# Side-chain replacements in a nanobody against an AMP-dependent synthetase/ligase domain

The target was an AMP-dependent synthetase/ligase domain-containing protein from Pentapetalae.

Target sequence: MILSGENVEPSVIEEAAMRSSLIQQIVVIGQDQRRLGAIIVPNREEVSLEAKKLMSSSSSIQETEAVKKILREELRKWTWDCSFQVNGPVLVVEEAFTVDNGLMTPTMKVKRDQVSSLYRHQIEELYK

Starting nanobody, numbered sequentially rather than by an antibody scheme: QVQLVESGGGLVQAGGSLRLSCAASGRTIGDYDVGWFRQAPGKERDIVAAILAGSGSTYYADSVKGRFTISRDNAKNTVYLQMNSLKPEDTAVYYCNARLNDEGSSPKNTSWGQGTQVTVSS

The predicted pose of the binder on its target:
């Protein structure tokens, strides 16, 4: 993956981020962009608990914004030691990547290109 | 670029307390994510605690949760690590690291201090 002319190994970042109990699956995005972004499938139950805490301390925040904020902070925490940080857009998706839906290999590897293609339009909108 | 100086390390008995300071100069520390890390001889450097720019959200490694508290004093441009109930396994060189919370994705936007030794005797 190329980011502003530098070569990035997204699997290192993805593996670090998945140490979070709030992240079920992640795909790092940002090919040829200035900033790395991510597509995240959250562990919904765990994230909802954290979102409720944030919403009770800020009466104006909606759940979708709370979830995104929580996941961005999880990324900053768990990828601290990585050579590149995920500072760009985050797309939260609810449907898991599986072998059955063609987004995961039988060896349990997420198919980055297939996931990126599926969400291409949404990714393009976020990088505008 | 922010420059960081750690202080407050030393020798302390098990069960004792220390407060580490990470004093910043050149830039406002509140604009940075700041982490405390530690490295024992022959071990990799591990994150201990962190405080995020802006929000001030904090993180703690499981091994220090409930015993250590990270805080920020913007007026003194300093981040602290209060270490209570110290154990011999907390012995290490402690480093602070400031990472600019911007849209950059390169580690060149980070600064490390020189480290301060903490030794916990049994």
């Amino acid at each position: 993956m190329i980011l502003s002319g530098e070569n990035v190994e997204p699997s290192v970042i993805e593996e670090a981020a998945m140490r979070s109990s709030l992240i079920q699956q992640i795909v790092v995005i940002g090919q040829d962009q200035r900033r790395l972004g991510a597509i995240i499938v959250p562990n919904r139950e765990e994230v909802s608990l954290e979102a409720k805490k944030l919403m009770s301390s800020s009466s104006s925040i909606q759940e979708t914004e709370a979830v995104k904020k929580i996941l961005r902070e999880e990324l900053r925490k768990w990828t601290w030691d990585c050579s590149f940080q995920v500072n760009g857009p985050v797309l939260v998706v609810e449907e898991a990547f599986t072998v059955d839906n063609g987004l995961m290999t039988p060896t349990m590897k997420v198919k980055r290109d297939q996931v990126s293609s599926l969400y291409r339009h949404q990714i393009e909108e976020l990088y505008k | 670029q922010v420059q960081l100086v750690e202080s407050g390390g030393g020798l302390v008995q098990a069960g004792g307390s220390l407060r580490l300071s990470c004093a910043a100069s050149g830039r406002t520390i509140g604009d940075y994510d700041v982490g405390w890390f530690r490295q024992a001889p022959g071990k990799e450097r591990d994150i201990v605690a962190a405080i995020l720019a802006g929000s001030g959200s904090t993180y703690y490694a499981d091994s220090v949760k409930g015993r250590f508290t990270i805080s920020r004093d913007n007026a003194k441009n300093t981040v602290y690590l209060q270490m209570n109930s110290l154990k011999p396994e907390d012995t290490a060189v402690y480093y602070c690291n400031a990472r600019l919370n911007d849209e950059g994705s390169s580690p060149k936007n980070t600064s490390w201090g020189q480290g301060t030794q903490v030794t916990v005797s049994s």

All structures and effects described here were computed, and none was measured by experiment.

## 1. Gly35Asp, Tyr59Ser, Asn101Leu and Ser106Asp

This mutant of the starting nanobody was less likely to bind, by the model, and could not be placed reliably on the target. Tyr59 in CDR2 had rested against target Lys77, a contact that serine is probably too short to keep. Gly35Asp also put a charge near target Trp80. Neither could be singled out among the four replacements.

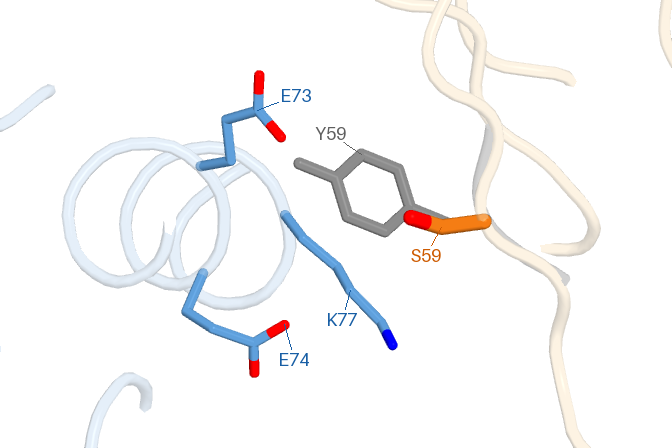
Tyr59Ser laid onto the earlier pose near target Glu73, Glu74 and Lys77, with the old side chain gray, the new one orange and target residues blue. Dashes in these pictures mark polar contacts in a single prediction; the text counts only contacts that most of the models share.

## 2. Ser106Arg

With Ser106Arg in CDR3, predicted binding was essentially unchanged. The serine had only grazed the target, whereas arginine formed a salt bridge with target Glu6 and lay against Phe84. However, binder Ile47 and Ala50 lost contact with target Trp80, which may have offset the gain. The starting sequence remained the working design.

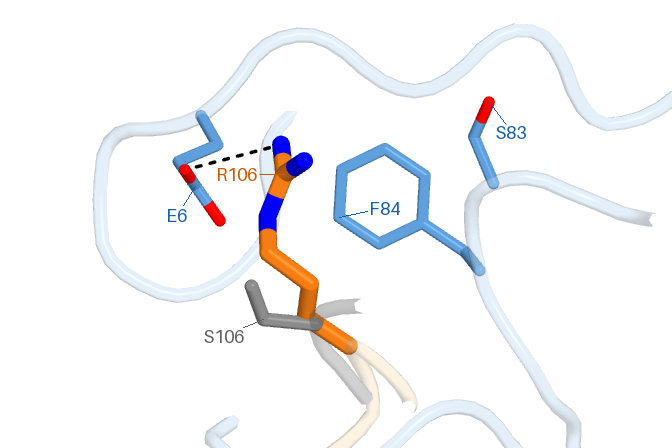
Ser106Arg with target Glu6, Ser83 and Phe84.

## 3. Leu52Gln, Arg99Phe, Gly104Gln and Ser105Leu

Together these replacements were predicted to impair binding, and no dependable complex emerged. Binder Leu52 had lain against target Glu73 and Arg76, and Arg99 had hydrogen-bonded to the backbone of target Arg76 and Trp80. In CDR3, the Gly104 backbone had bonded to target Asn87. Any of these contacts could have been disturbed.

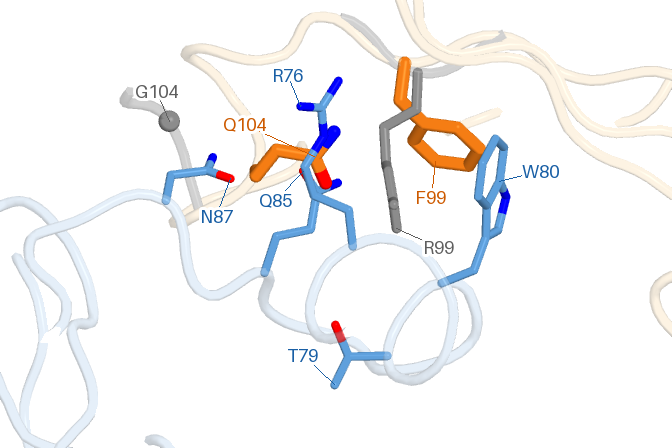
Arg99Phe and Gly104Gln laid onto the earlier pose, near target Arg76, Trp80, Gln85 and Asn87.

## 4. Leu52Gln, Tyr59Ala, Asn97Glu and Arg99Leu

This mutant also ranked lower, with its position on the target uncertain. All four original side chains had engaged the target's Glu73–Trp80 stretch. Binder Asn97 had hydrogen-bonded to target Trp80, and glutamate's extra length and charge may have fitted poorly there, although its effect was not isolated.

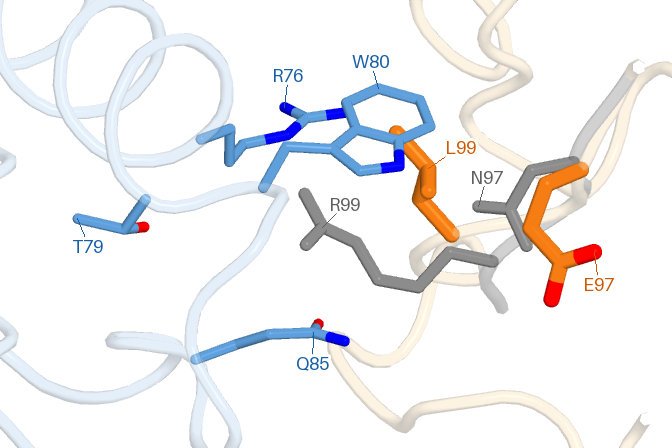
Arg99Leu and Asn97Glu laid onto the earlier pose, near target Arg76, Trp80 and Gln85.

## 5. Asp33Glu, Leu52Phe, Ser55Thr and Arg99Lys

Predicted binding was reduced, and the model gave no trustworthy arrangement. Asp33 in CDR1 had formed a salt bridge with target Arg76, and Ser55 in CDR2 a hydrogen bond with target Glu73. The replacements were chemically conservative, but polar contacts depend on reach and angle as well. The responsible change remained unidentified.

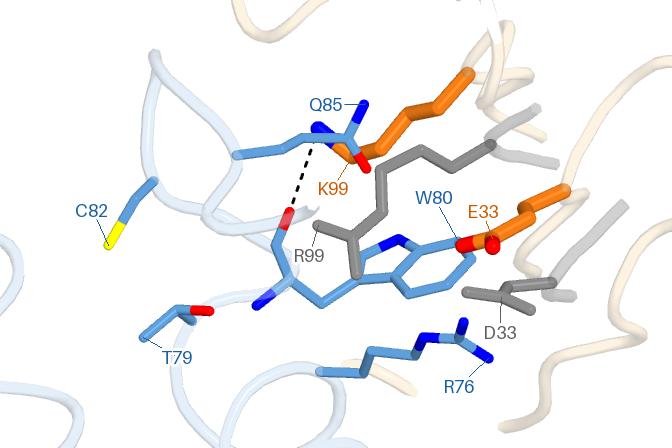
Arg99Lys and Asp33Glu with target Arg76, Trp80 and Gln85.

## 6. Asp33Glu, Ser57Tyr, Glu103Tyr and Gly104Ser

The combination ranked below the working design and lacked a credible binding mode. Binder Ser57 had hydrogen-bonded to target Glu73, and tyrosine would hold its hydroxyl much farther out. Asp33Glu again lengthened the partner of target Arg76, but its presence in two unfavorable combinations did not prove it the cause.

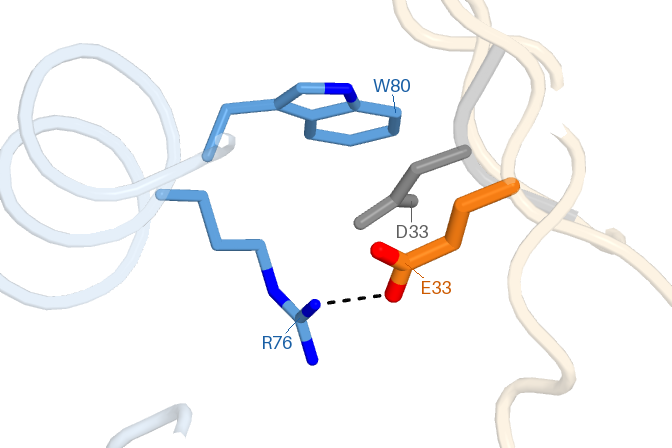
Asp33Glu with target Arg76 and Trp80.

## 7. Arg99Ile

Arg99Ile in CDR3 was predicted to improve binding and entered the working design. Isoleucine gave up arginine's hydrogen bonds to the backbone of target Arg76 and Trp80 but stayed against the Trp80 side chain. Further along the loop, binder Ser105 and Ser106 gained hydrogen bonds to target Gln85, and Lys108 to the backbone of target Thr79. A compact hydrophobic residue may have suited the indole while letting the loop settle. It also removed a positive charge near target Arg76.

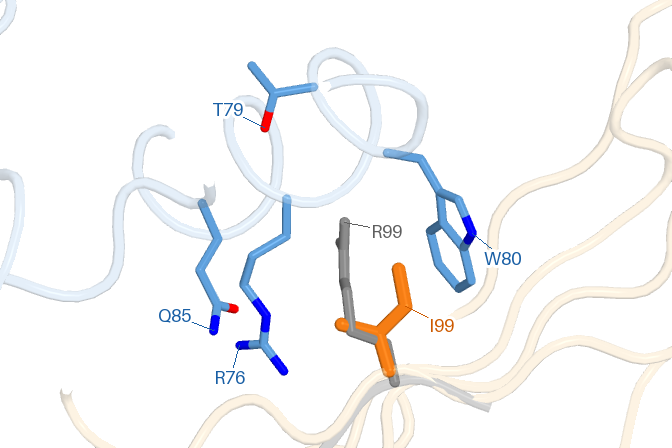
Arg99Ile with target Arg76, Thr79, Trp80 and Gln85.

## 8. Ala50Leu

The Ala50Leu mutant was less likely to bind, by the model. Alanine in CDR2 had touched target Trp80, and leucine reached Arg76 as well. Other contacts appeared, but hydrogen bonds from binder Ser55 to target Glu73 and from binder Ser105 to target Gln85 were lost. The extra bulk may have nudged the partners out of alignment.

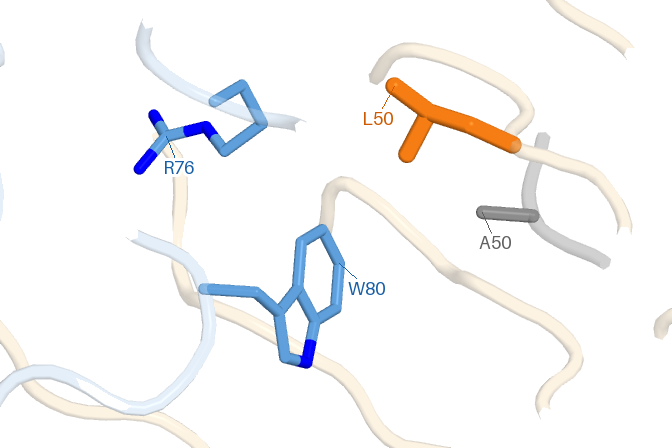
Ala50Leu with target Arg76 and Trp80.

## 9. Leu52Asn

With Leu52Asn in CDR2, predicted binding was greatly reduced, and the complex could no longer be modelled with confidence. Leucine had lain against target Glu73 and Arg76. Although charged at their tips, these helical residues have nonpolar stems, which a short polar amide would probably cover poorly.

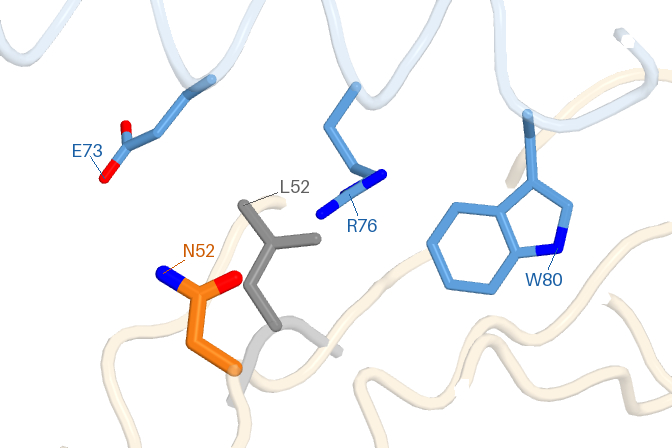
Leu52Asn with target Glu73, Arg76 and Trp80.

## 10. Val34Ala, Tyr59Val, Leu100Asp and Ser106Val

This mutant ranked lower than the working design. Binder Val106 touched target Leu3 and Phe84 but lacked serine's hydrogen bonds to the backbone of target Leu36 and Gln85. Binder residue 100 lost its backbone bond to target Gln85, and residue 59 kept target Lys77 but lost Glu73. Binder Asn97 also released target Trp80. The new nonpolar contacts apparently did not repay these losses.

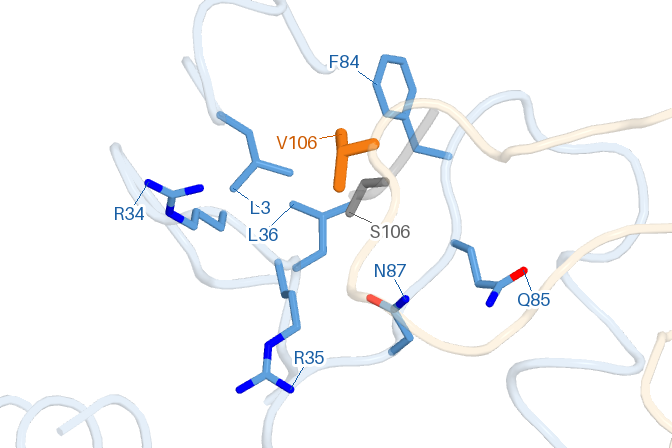
Ser106Val with target Leu3, Leu36, Phe84 and Gln85.

## 11. Leu52Phe

Leu52Phe alone made the nanobody more likely to bind, by the model, and was carried forward. Phenylalanine met target Glu73 and Arg76, as leucine had, and its broad ring plausibly covered them better. Binder Asp33 and Ile99 gained packing against target Arg76, and Ser57 bonded to target Lys69, although some contacts, including binder Ser55 with target Glu73, were lost. The same replacement had been part of mutant 5, showing how a group can conceal a useful change.

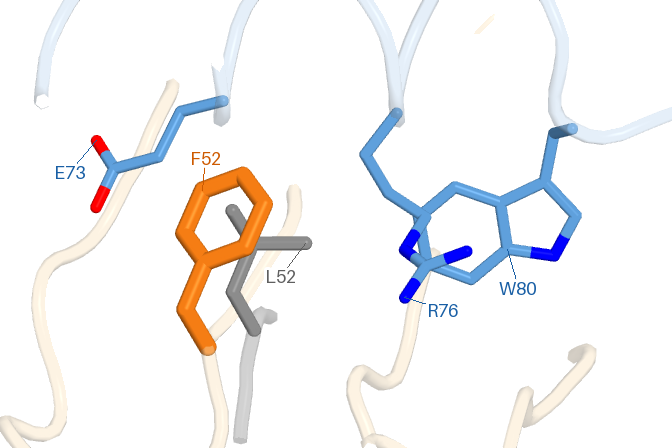
Leu52Phe with target Glu73, Arg76 and Trp80.

## 12. Asn101Val

Asn101Val in CDR3 was predicted to impair binding. Asparagine had only brushed target Arg76 and Asn87, and valine was similarly peripheral, near target Gln85. Binder Ala50 regained target Trp80, while the Glu103 backbone lost a hydrogen bond to target Arg35. These small shifts offered no clear explanation.

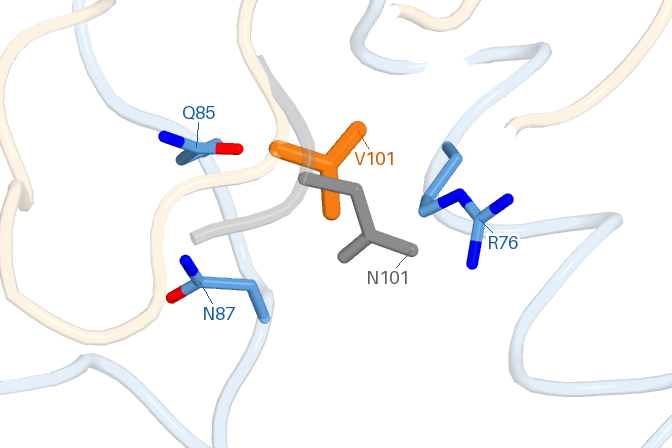
Asn101Val with target Arg76, Gln85 and Asn87.

## 13. Phe52Leu, Gly104Ala, Pro107Trp and Asn109Thr

Predicted binding was reduced for this mutant. Binder Pro107 had lain against target Gln85 and Asn87, with a backbone bond to Gln85, whereas tryptophan sat by target Ser83 and Phe84. Binder Asn109 had hydrogen-bonded to the backbone of target Trp80, Asp81 and Ser83, but threonine made no lasting contact. Reversing the favorable Leu52Phe probably contributed too, as packing around target Arg76 thinned.

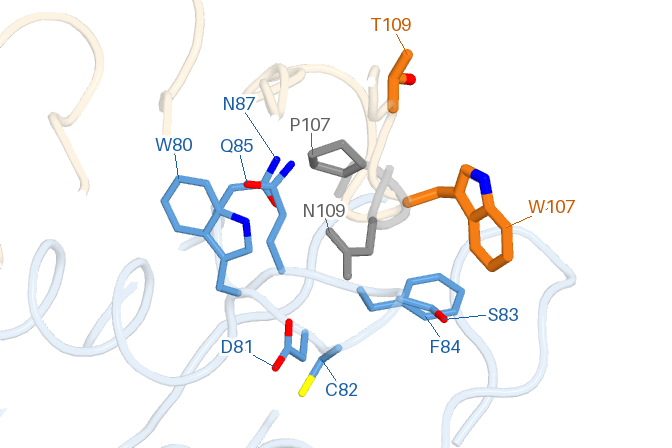
Pro107Trp and Asn109Thr with target Trp80, Asp81, Ser83, Phe84 and Gln85.

## 14. Ile99Val, Gly104Trp, Pro107Val and Asn109His

The mutant ranked lower. Binder Ile99 had by now spanned target Arg76, Trp80 and Gln85, but the shorter valine retained only Trp80. Binder Trp104 gained contact with target Arg34, while Val107 moved to target Phe84 and His109 disengaged. Losses at the end of CDR3 again accompanied the decline, though no replacement was isolated.

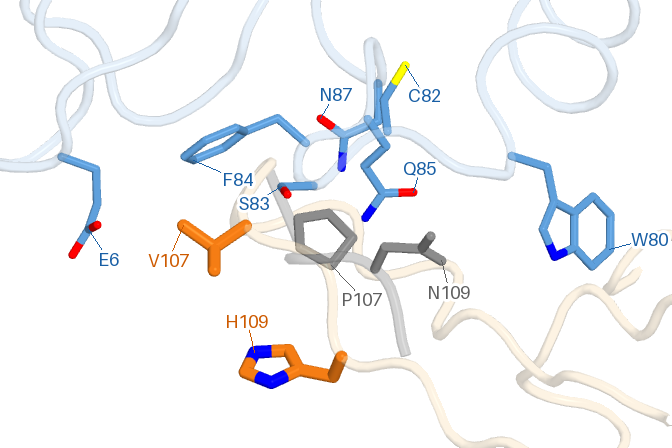
Pro107Val and Asn109His with target Trp80, Ser83, Phe84 and Gln85.

## 15. Pro107Ala

On its own, Pro107Ala was predicted to impair binding. Alanine touched target Phe84 in place of Gln85 and Asn87, and the backbone bond to Gln85 disappeared. Binder Ile99 also lost target Arg76 and Gln85. Since alanine, valine and tryptophan had all ended up beside Phe84, proline's rigid ring probably helped to set the loop's path.

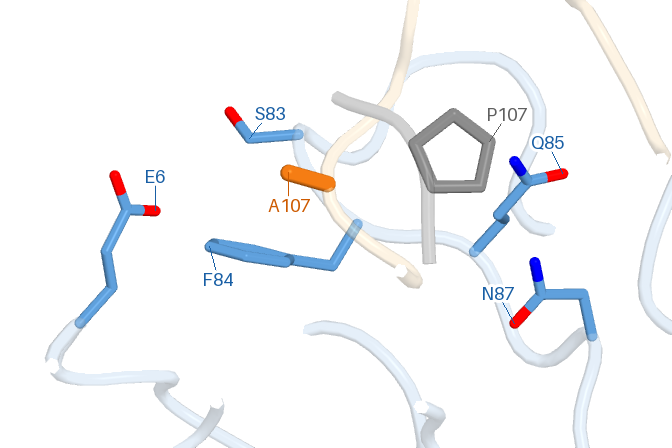
Pro107Ala with target Ser83, Phe84, Gln85 and Asn87.

## 16. Gly30Ser, Gly56Asp, Asn101Val and Ser105Asp

Predicted binding was improved, and all four replacements joined the working design. The contacts did little to explain this. Binder residues 30 and 56 had no persistent partner before or after, Val101 stayed marginal, and Asp105 only skimmed target Ser4 and Arg34. The added acids may have complemented basic target residues such as Arg34 from a distance. Asn101Val had been unfavorable alone, so its contribution here was uncertain.

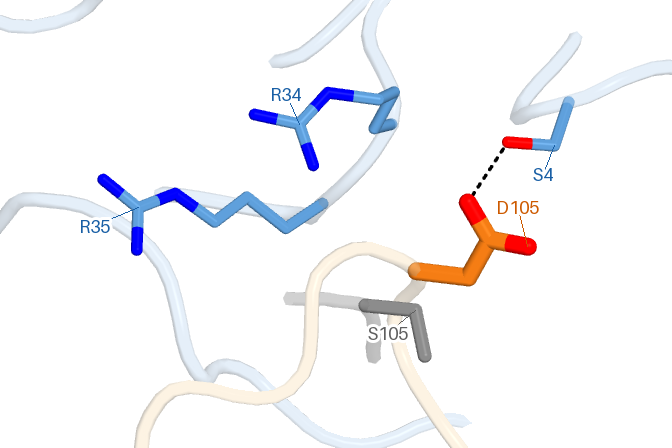
Ser105Asp with target Ser4, Arg34 and Arg35.

## 17. Phe52Met, Val101Asn, Gly104Asp and Asp105Ser

This mutant ranked far lower and was set aside. Binder Asp104 formed a salt bridge with target Arg34, and Ser105 bonded to the backbone of target Arg34, Leu36 and Gln85. However, Met52 touched only target Glu73, giving up phenylalanine's contact with Arg76. Binder Asp33 also lost its packing against target Arg76, and Leu100 its backbone bond to target Asn87. The weakened center may have outweighed the peripheral gains.

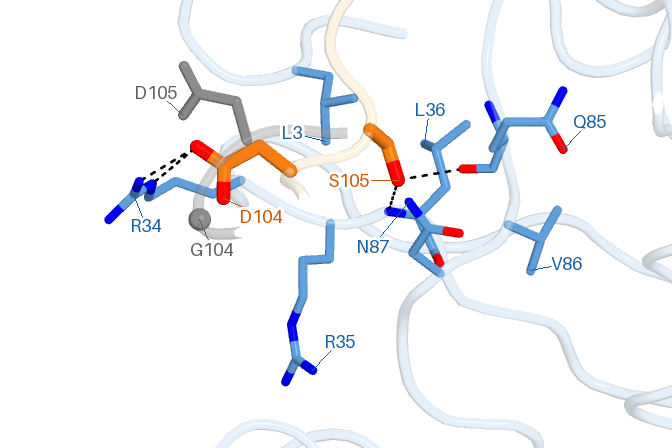
Asp105Ser and Gly104Asp near target Arg34, Leu36 and Gln85, with the old binder laid onto the new pose.

## What the predictions favor

Mutant 16 was the best design overall, carrying Gly30Ser, Leu52Phe, Gly56Asp, Arg99Ile, Asn101Val and Ser105Asp. It ranked far above the starting nanobody, and its modelled interface was moderately confident.

Final sequence: QVQLVESGGGLVQAGGSLRLSCAASGRTISDYDVGWFRQAPGKERDIVAAIFAGSDSTYYADSVKGRFTISRDNAKNTVYLQMNSLKPEDTAVYYCNAILVDEGDSPKNTSWGQGTQVTVSS

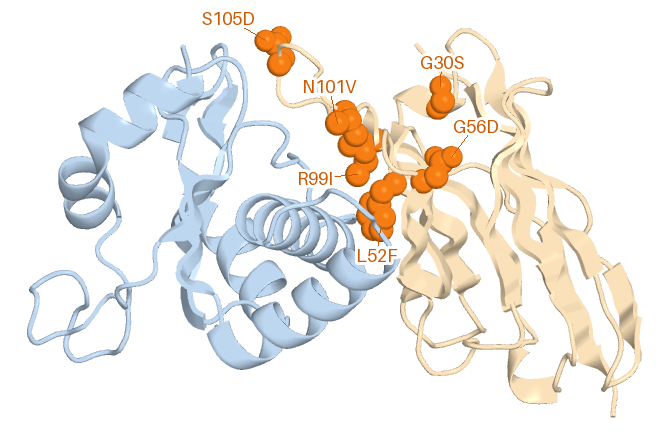
The final complex, with the target pale blue, the binder pale orange and side chains that differ from the start as orange spheres.

The modelled interface centered on target Arg76 and Trp80. The clearest preferences were for an aromatic ring at binder position 52, against target Glu73 and Arg76, and for hydrophobic isoleucine at 99, against target Arg76, Trp80 and Gln85. Binder Phe37 and a small Ala50 added nonpolar contact with that tryptophan, while Ile47 and Tyr59 rested on target Lys77.

Short polar side chains completed the site, although they were only ever replaced in groups. Binder Asp33 paired with target Arg76, Asn97 and Asn109 hydrogen-bonded to target Trp80, and Ser55 and Ser57 bonded to target Lys69, with Ser57 also reaching Glu73.

The predictions favored keeping these residues and binder Pro107, the last probably for loop shape. They argued against a small polar residue at 52, added bulk at 50, and new peripheral salt bridges gained at the expense of packing around target Arg76 and Trp80.